# Reshaping a nanobody against a Sphingomonas head-tail joining protein

The target, a head-tail joining protein from Sphingomonas or one domain of it: MGFSERRRFLVDAGFEEFGEPAEYIDVTAGTKLPVVIRRRDRDEEDRFGNVSIKSRSIIFRVRSWQVRQPQPGDLIEVSGGDLAGLYEVRPDPMLDAKGVWDCPVERRAQ

The starting binder, a 113-residue nanobody: QVQLVESGGGLVQPGRSLRLSCAASGYTSSFVFMAWYRQAPGKQRELVASILDDGRTNYADSVKGRFTISRDNGKNTVYLQMNSLKPEDTAVYYCNVLLADYWGQGTQVTVSS

Predicted starting complex, target first:
């Protein structure tokens, strides 16, 4: 197994073990796609000190071989677990060296 | 469960207008994304227009400038105003919310002399 194949295999194993099933909604195309996401949190209130009463920054990780190019304004629906709910992708998704997108998201109110 | 009832279709001459309505009921999270799709015989269903609860809209290139999607947030109702209709707009029109797996029966729009 080559280096790139080993890296992808390890990424997939992590998503399989620790990921949450979800659906990625491309609002421009009007389509949806089953995906697996992993949460990576960073509480911006804690990072910059004592006061933020607005929103938390949440990062969903999505493999680029499931969603080629996440776009701000698209939606992610998580159907179960602690993360259940509807989320909007915010600027800017960032692709890492392992081929995984860090998608900033905000939870949409119901 | 979400329930969807489309209405407003009909037979009209080219250049005329129709207004479609879709009444949606069910869980409120289903109404963040509401859209109209259409399917002509022998063709795949395609997105016509979409609207989010914050007012963002998107249109297929083939209908831009002629069709307007709108919603009544108080009634969970989405509308499609179709102006300058062409024979190519002939299709069954379906509404959907958040791409639910359920599709209603749709409403037929026929544009012909």
């Amino acid at each position: 197994m080559g280096f790139s194949e080993r890296r992808r295999f390890l990424v997939d194993a992590g998503f399989e073990e620790f990921g949450e099933p979800a659906e990625y909604i491309d609002v421009t195309a009007g389509t949806k796609l089953p995906v697996v996401i992993r949460r990576r949190d960073r509480d911006e209130e804690d990072r910059f000190g004592n006061v933020s009463i607005k929103s938390r920054s949440i990062i969903f990780r999505v493999r680029s071989w499931q969603v080629r190019q996440p776009q701000p304004g698209d939606l992610i629906e998580v159907s179960g677990g602690d993360l259940a709910g509807l989320y909007e992708v915010r600027p800017d998704p960032m692709l890492d060296a392992k081929g995984v997108w860090d998608c900033p998201v905000e939870r949409r109110a119901q | 469960q979400v329930q969807l009832v489309e209405s407003g279709g009909g037979l009209v001459q080219p250049g005329r207008s129709l207004r479609l309505s879709c009444a949606a009921s069910g869980y409120t999270s289903s109404f963040v994304f509401m859209a109209w799709y259409r399917q002509a015989p022998g063709k795949q269903r395609e997105l016509v227009a979409s609207i989010l609860d914050d007012g963002r809209t998107n249109y297929a290139d083939s209908v831009k400038g002629r069709f307007t999607i709108s919603r009544d947030n108080g009634k969970n109702t989405v509308y499609l105003q179709m102006n300058s209709l062409k024979p190519e707009d002939t299709a069954v029109y379906y509404c959907n919310v958040l791409l639910a797996d359920y599709w209603g029966q749709g409403t037929q729009v026929t544009v012909s002399s």

Numbering runs sequentially along each chain and follows no antibody scheme. All structures and outcomes here are computed from predicted interfaces, and none is measured.

The target site consists mostly of strands. The stretch from I25 to K32 turns through a loop at V27 to A29, offering backbone groups for hydrogen bonding. Nearby, hydrophobic L75 and L86 lie among charged E77, E88 and R108. Each step starts from the best design so far.

## Step 1: S29N + R56P

Binder S29, in CDR1, rests against target Q110. In CDR2, R56 hydrogen-bonds to the target's G73 backbone and forms a salt bridge with E88, close to like-charged R108.

For this binder, S29N + R56P is predicted to hinder binding, and it is dropped. N29 still meets target Q110, but P56 has no lasting contact. Losing arginine's polar links is the likely cost.

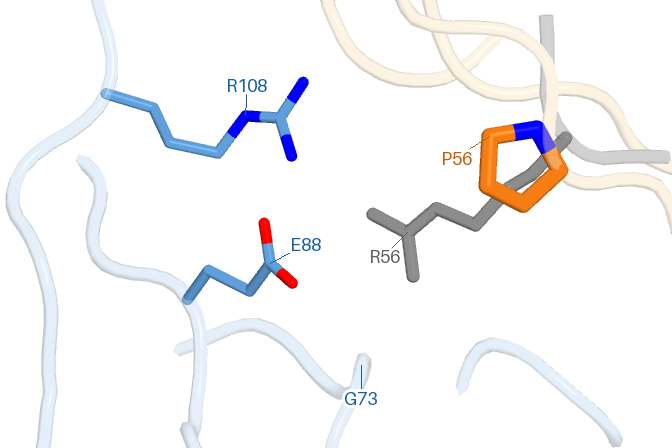
R56P beside target G73, E88 and R108, with the old side chain gray, the new one orange and target residues blue. In every panel, a dashed line is a polar contact in that particular model; the discussion ignores those that don't recur across predictions.

## Step 2: F33T + D101E

Binder F33, in CDR1, lies against target V27, and D101, in CDR3, pairs with target K32.

In the model, F33T + D101E appears to impair binding severely and is discarded. No reliable placement emerges. Glutamate preserves the charge, so the lost aromatic ring is the likelier cause.

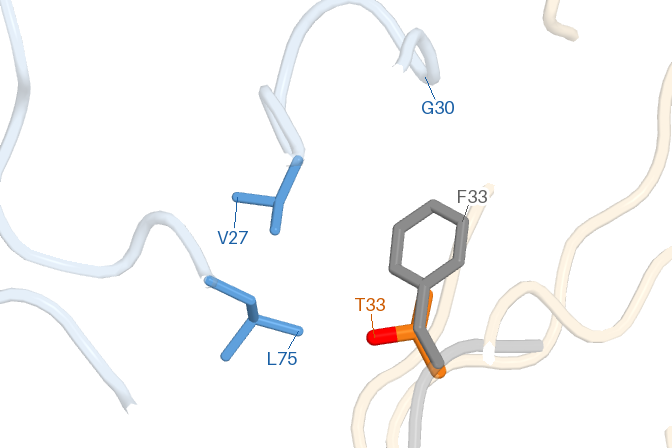
F33T laid onto the earlier design's pose, with target V27, G30 and L75.

## Step 3: D54G + L99K

Binder D54, in CDR2, forms a salt bridge with target R108 near like-charged E88. L99, in CDR3, lies along target G30, T31 and K32, with a backbone hydrogen bond to K32.

Against the target, this variant is predicted to perform worse than the starting design, which stays. G54 only grazes target R108, while K99 trades leucine's contacts for a salt bridge with target E77. That bridge apparently cannot repay the combined losses.

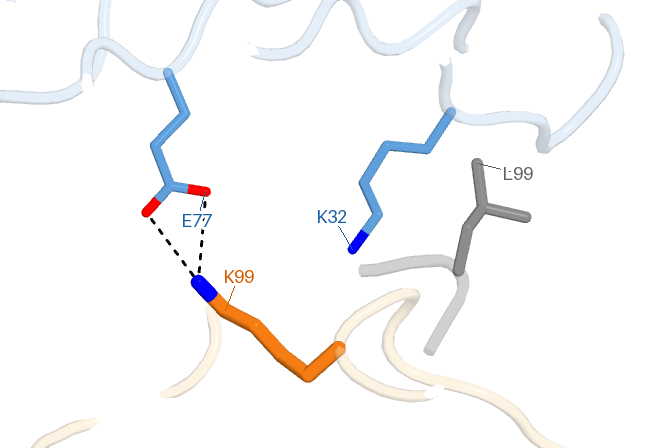
L99K with target K32 and E77, the old binder laid onto the new pose.

## Step 4: S50R + N58T

In the binder's CDR2, S50 brushes target V27, while N58 contacts target T28 and hydrogen-bonds to its backbone.

With S50R + N58T, predicted affinity falls sharply, and the pair is rejected. The binder's position becomes uncertain. Arginine may crowd the target loop, and threonine may be too short to reach its backbone.

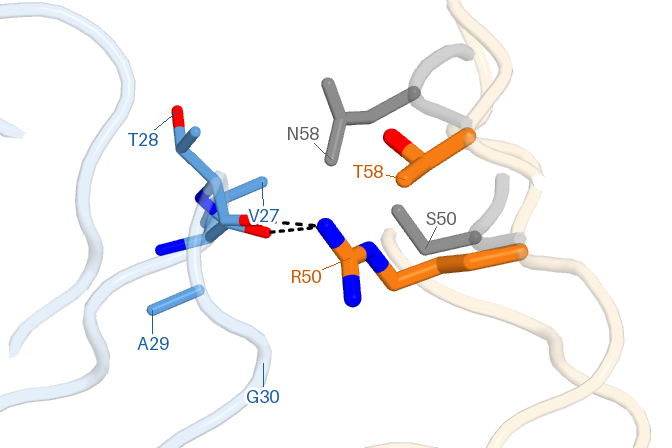
S50R + N58T with target V27, T28, A29 and G30.

## Step 5: S29Y + F33Y

In the binder's CDR1, S29 touches target Q110 and F33 touches target V27.

Carrying S29Y + F33Y, the nanobody is expected to bind more strongly, and it becomes the best design so far. Y29 spreads over target E77, G85, L86, A109 and Q110, hydrogen-bonding to E77. Y33 stays against target V27 and adds a hydrogen bond to its backbone. Each tyrosine combines a broad ring with a bonded hydroxyl, so either or both may contribute.

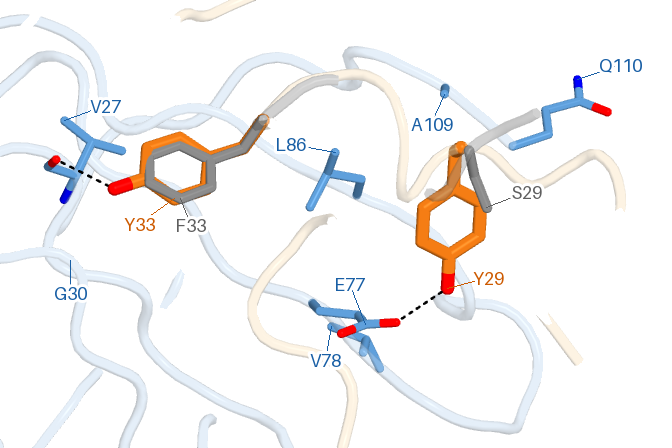
S29Y + F33Y with target V27, G30, E77, V78, L86, A109 and Q110.

## Step 6: V32I + A100S

Binder V32, in CDR1, contacts target L86, and A100, in CDR3, skims target K32.

Relative to the best design so far, V32I + A100S seems to favor the modelled complex, and both substitutions are kept. I32 reaches target R108 as well as L86, while S100 remains marginal. Isoleucine's extra carbon plausibly fills space beside the arginine, though its effect is not isolated.

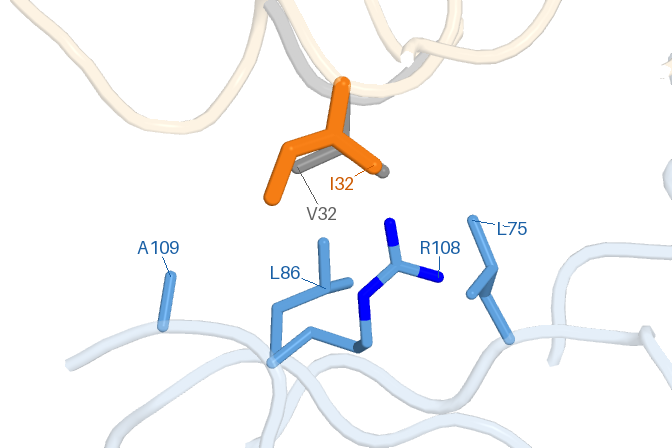
V32I with target L75, L86, R108 and A109.

## Step 7: F31S + L99I

Binder F31, in CDR1, has no persistent target contact. L99 lines target G30 to K32 and makes a backbone hydrogen bond to K32.

For this binder, F31S + L99I helps predicted binding and is carried forward. S31 remains free of steady contact and I99 repeats leucine's interactions, so the local contacts do not explain the gain. Elsewhere, binder S50 acquires a hydrogen bond to the target's V27 backbone, perhaps through subtly better seating.

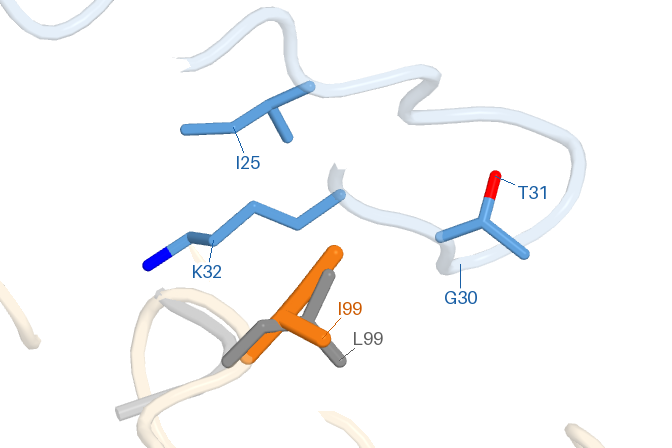
L99I with target I25, G30, T31 and K32.

## Step 8: R56S + L98Y

Binder R56 links to target G73 and E88. L98, in CDR3, nestles against target I25 and L86, with a backbone hydrogen bond to K32.

R56S + L98Y appears to impair predicted binding greatly and is set aside. The model finds no dependable arrangement. Serine cannot form the salt bridge, and tyrosine may be too bulky for leucine's hydrophobic niche.

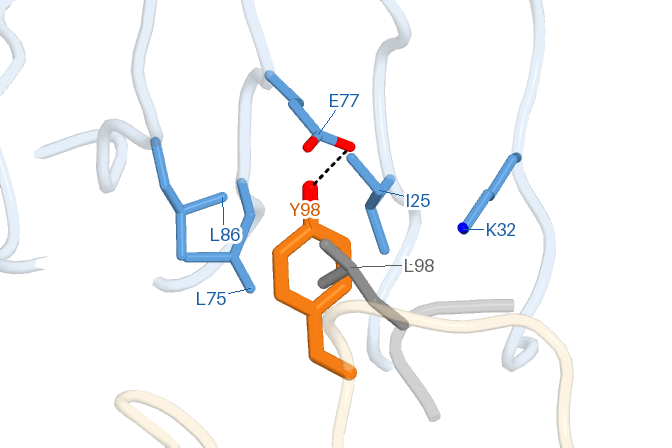
L98Y with target I25, K32, L75, E77 and L86.

## Step 9: L52V + I99L

Binder L52, in CDR2, lightly touches target V27, while I99 runs along target G30 to K32.

Against the target, this variant is computed to perform worse than the best design so far and is not kept. Both positions retain their contacts. Binder Y29 gains contact with target G85, and Y33 with target I25 and L75, but the hydrogen bonds from Y29 to target E77 and from S50 to target V27 disappear. Small shape changes may therefore disturb polar contacts elsewhere.

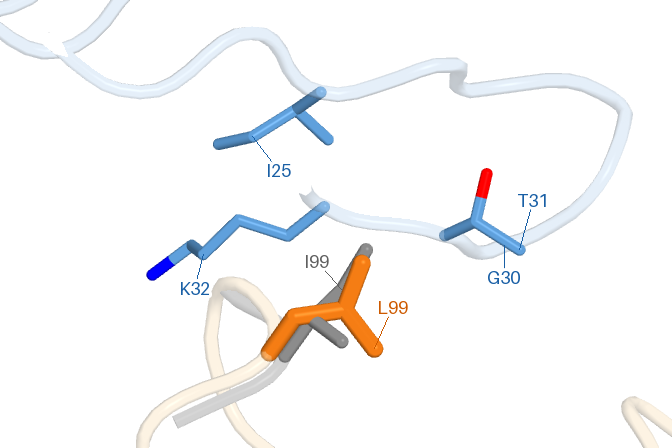
I99L with target I25, G30, T31 and K32.

## Step 10: R56Y + L98Y

Binder R56 holds target G73 and E88, and L98 sits against target I25 and L86.

When the binder takes R56Y + L98Y, its predicted affinity falls steeply, and the pair is dropped. There is no trustworthy geometry to inspect. As in step 8, lost charge at 56 and added bulk at 98 are both plausible causes.

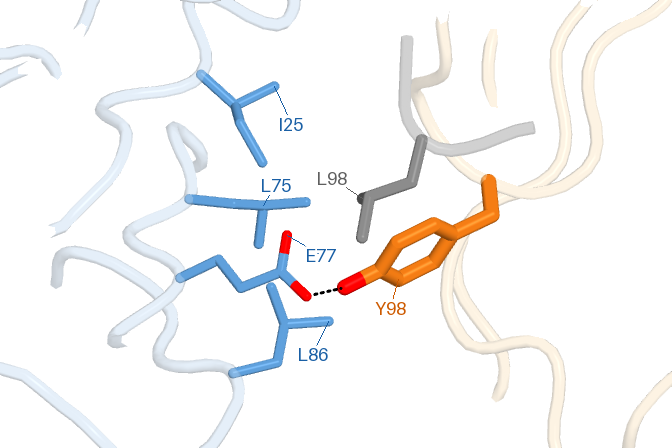
L98Y with target I25, L75, E77 and L86.

## Step 11: Y33T + R56Q

Binder Y33 leans on target V27 and bonds to its backbone, while R56 engages target G73 and E88.

Carrying Y33T + R56Q, the nanobody is predicted to be a much weaker binder and is rejected. Its pose shifts. T33 contacts target V27 and hydrogen-bonds to E88 and the G73 backbone, while Q56 has no stable partner. Binder Y29 loses packing against target E77 and A109, and framework Y37 switches its hydrogen bond from target G30 to V27. The new contacts seem a poor exchange for the original arrangement.

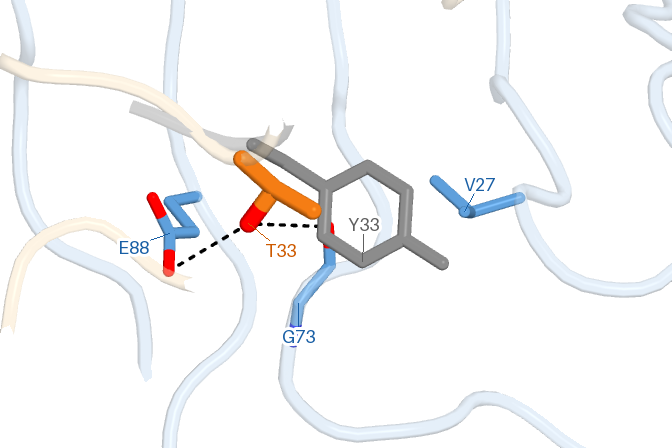
Y33T with target V27, G73 and E88, the old binder laid onto the new pose.

## Step 12: N58F + L98Y

Binder N58 now hydrogen-bonds to the target's V27 backbone and touches T28. L98 meets target I25 and L86.

Relative to the best design so far, N58F + L98Y seems to strongly disfavor the predicted complex and is discarded. The binder cannot be placed with confidence. Phenylalanine lacks asparagine's hydrogen-bonding amide. L98Y again accompanies a large loss, which casts suspicion on it, although it is never tested alone.

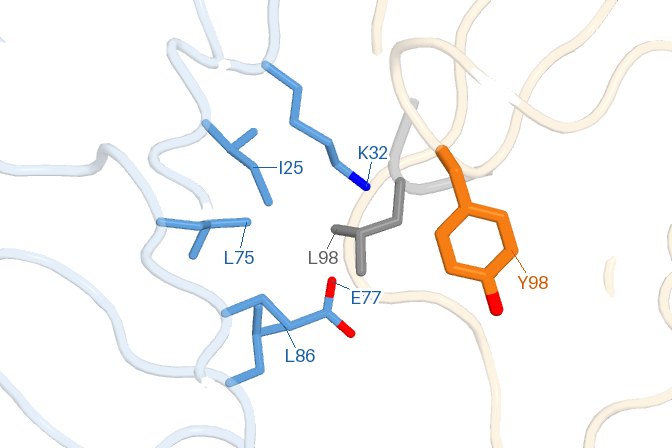
L98Y laid onto the earlier design's pose, with target I25, K32, L75, E77 and L86.

## Step 13: Y29S + I99Y

Binder Y29 bonds to target E77 and covers L86, A109 and Q110, while I99 follows target G30 to K32.

For this binder, Y29S + I99Y is expected to hinder binding severely, and neither substitution is kept. The complex has no well-defined prediction. Serine probably gives up the ring's broad coverage, and tyrosine at 99 may not fit against the target strand.

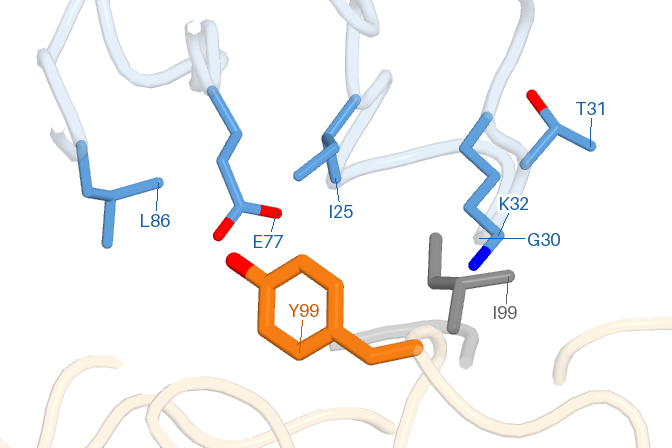
I99Y with target I25, G30, T31, K32, E77 and L86.

## Step 14: Y33W + N58H

Binder Y33 and N58 both hydrogen-bond to the target's V27 backbone.

Y33W + N58H appears to impair modelled binding greatly and is set aside. W33 touches target V27 and G30, and H58 touches target T28, but neither keeps its hydrogen bond. Binder Y29, S50 and R56 also lose theirs to target E77, V27 and G73, respectively. The larger side chains probably preserve contact while misaligning the polar network.

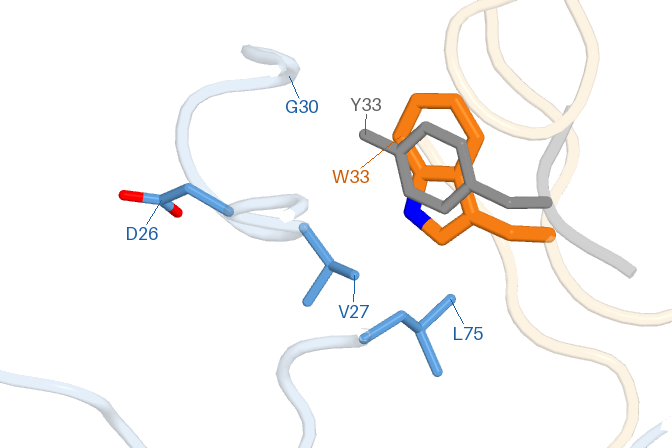
Y33W with target D26, V27, G30 and L75.

## Step 15: Y29V + Y33V

Binder Y29 and Y33 supply packing and hydrogen bonds at target E77 and V27, respectively.

Against the target, this variant is predicted to perform far worse than the best design so far and is dropped. No credible pose results. Short, branched valine lacks both ring and hydroxyl, suggesting that hydrophobicity alone is insufficient for this pair of positions.

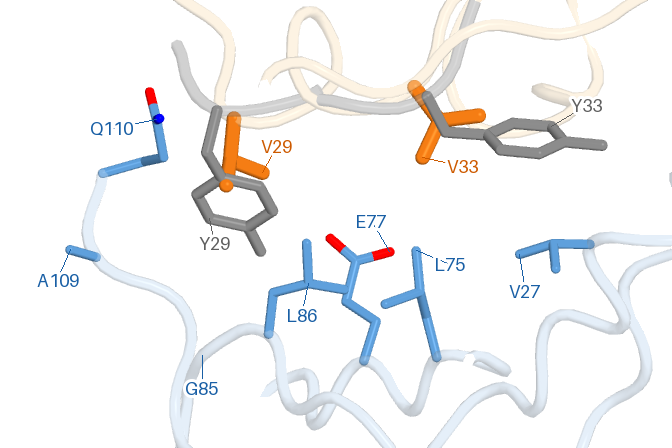
Y29V + Y33V with target V27, L75, E77, G85, L86, A109 and Q110.

## Step 16: Y29F + L98F

Binder Y29 hydrogen-bonds to target E77. L98 contacts target I25 and L86 and makes a backbone hydrogen bond to K32.

With Y29F + L98F, the binder's computed affinity falls sharply, and the pair is rejected. F29 makes no sustained contact, and F98 retains only target I25. Binder S50 also loses its bond to target V27, and N58 its packing against target T28. The hydroxyl may anchor the ring at 29, while a ring at 98 may unseat CDR3.

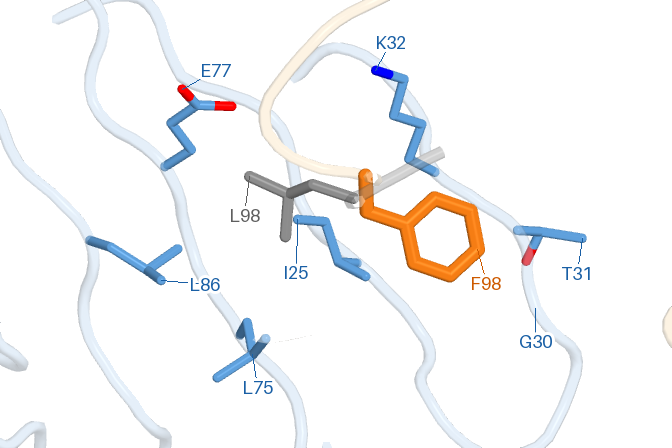
L98F with target I25, G30, T31, K32, L75, E77 and L86.

## The final design: S29Y + F31S + V32I + F33Y + L99I + A100S

The overall best design combines steps 5, 6 and 7 and is predicted to bind far better than the start, with a confidently modelled interface.

Its sequence: QVQLVESGGGLVQPGRSLRLSCAASGYTYSSIYMAWYRQAPGKQRELVASILDDGRTNYADSVKGRFTISRDNGKNTVYLQMNSLKPEDTAVYYCNVLISDYWGQGTQVTVSS

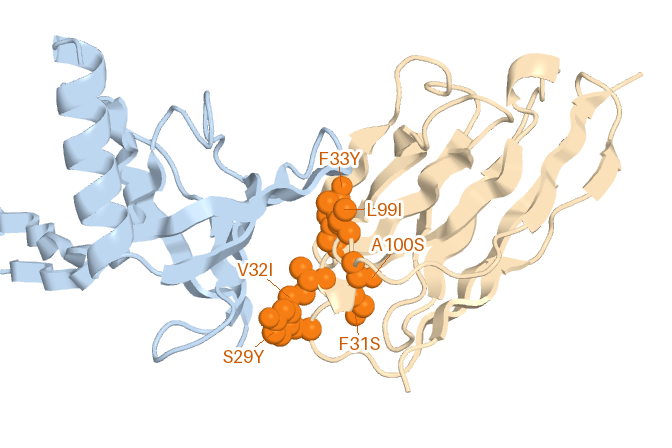
The whole final complex, with the target pale blue, the binder pale orange and side chains that differ from the start as orange spheres.

## What this target wants from a binder

Because the substitutions come in pairs, preferences at single positions are inferences. In CDR1, the predictions favor tyrosines at 29 and 33, which combine packing with hydrogen bonds to target E77 and the V27 backbone, and isoleucine at 32 against target L86 and R108.

In CDR2, they favor compact, polar S50 and N58 beside the target loop, with D53 and R56 complementing the charges of target R108 and E88. In CDR3, they favor aliphatic side chains: L98 against target I25 and L86, and I99 along target G30 to K32. Framework Y37 and L47, never varied, meet the target around G30.

The predictions disfavor variants that replace binder R56, shrink the rings at 29 or 33, enlarge 33 to tryptophan, crowd 50 or 58, or put aromatic rings at 98 or 99.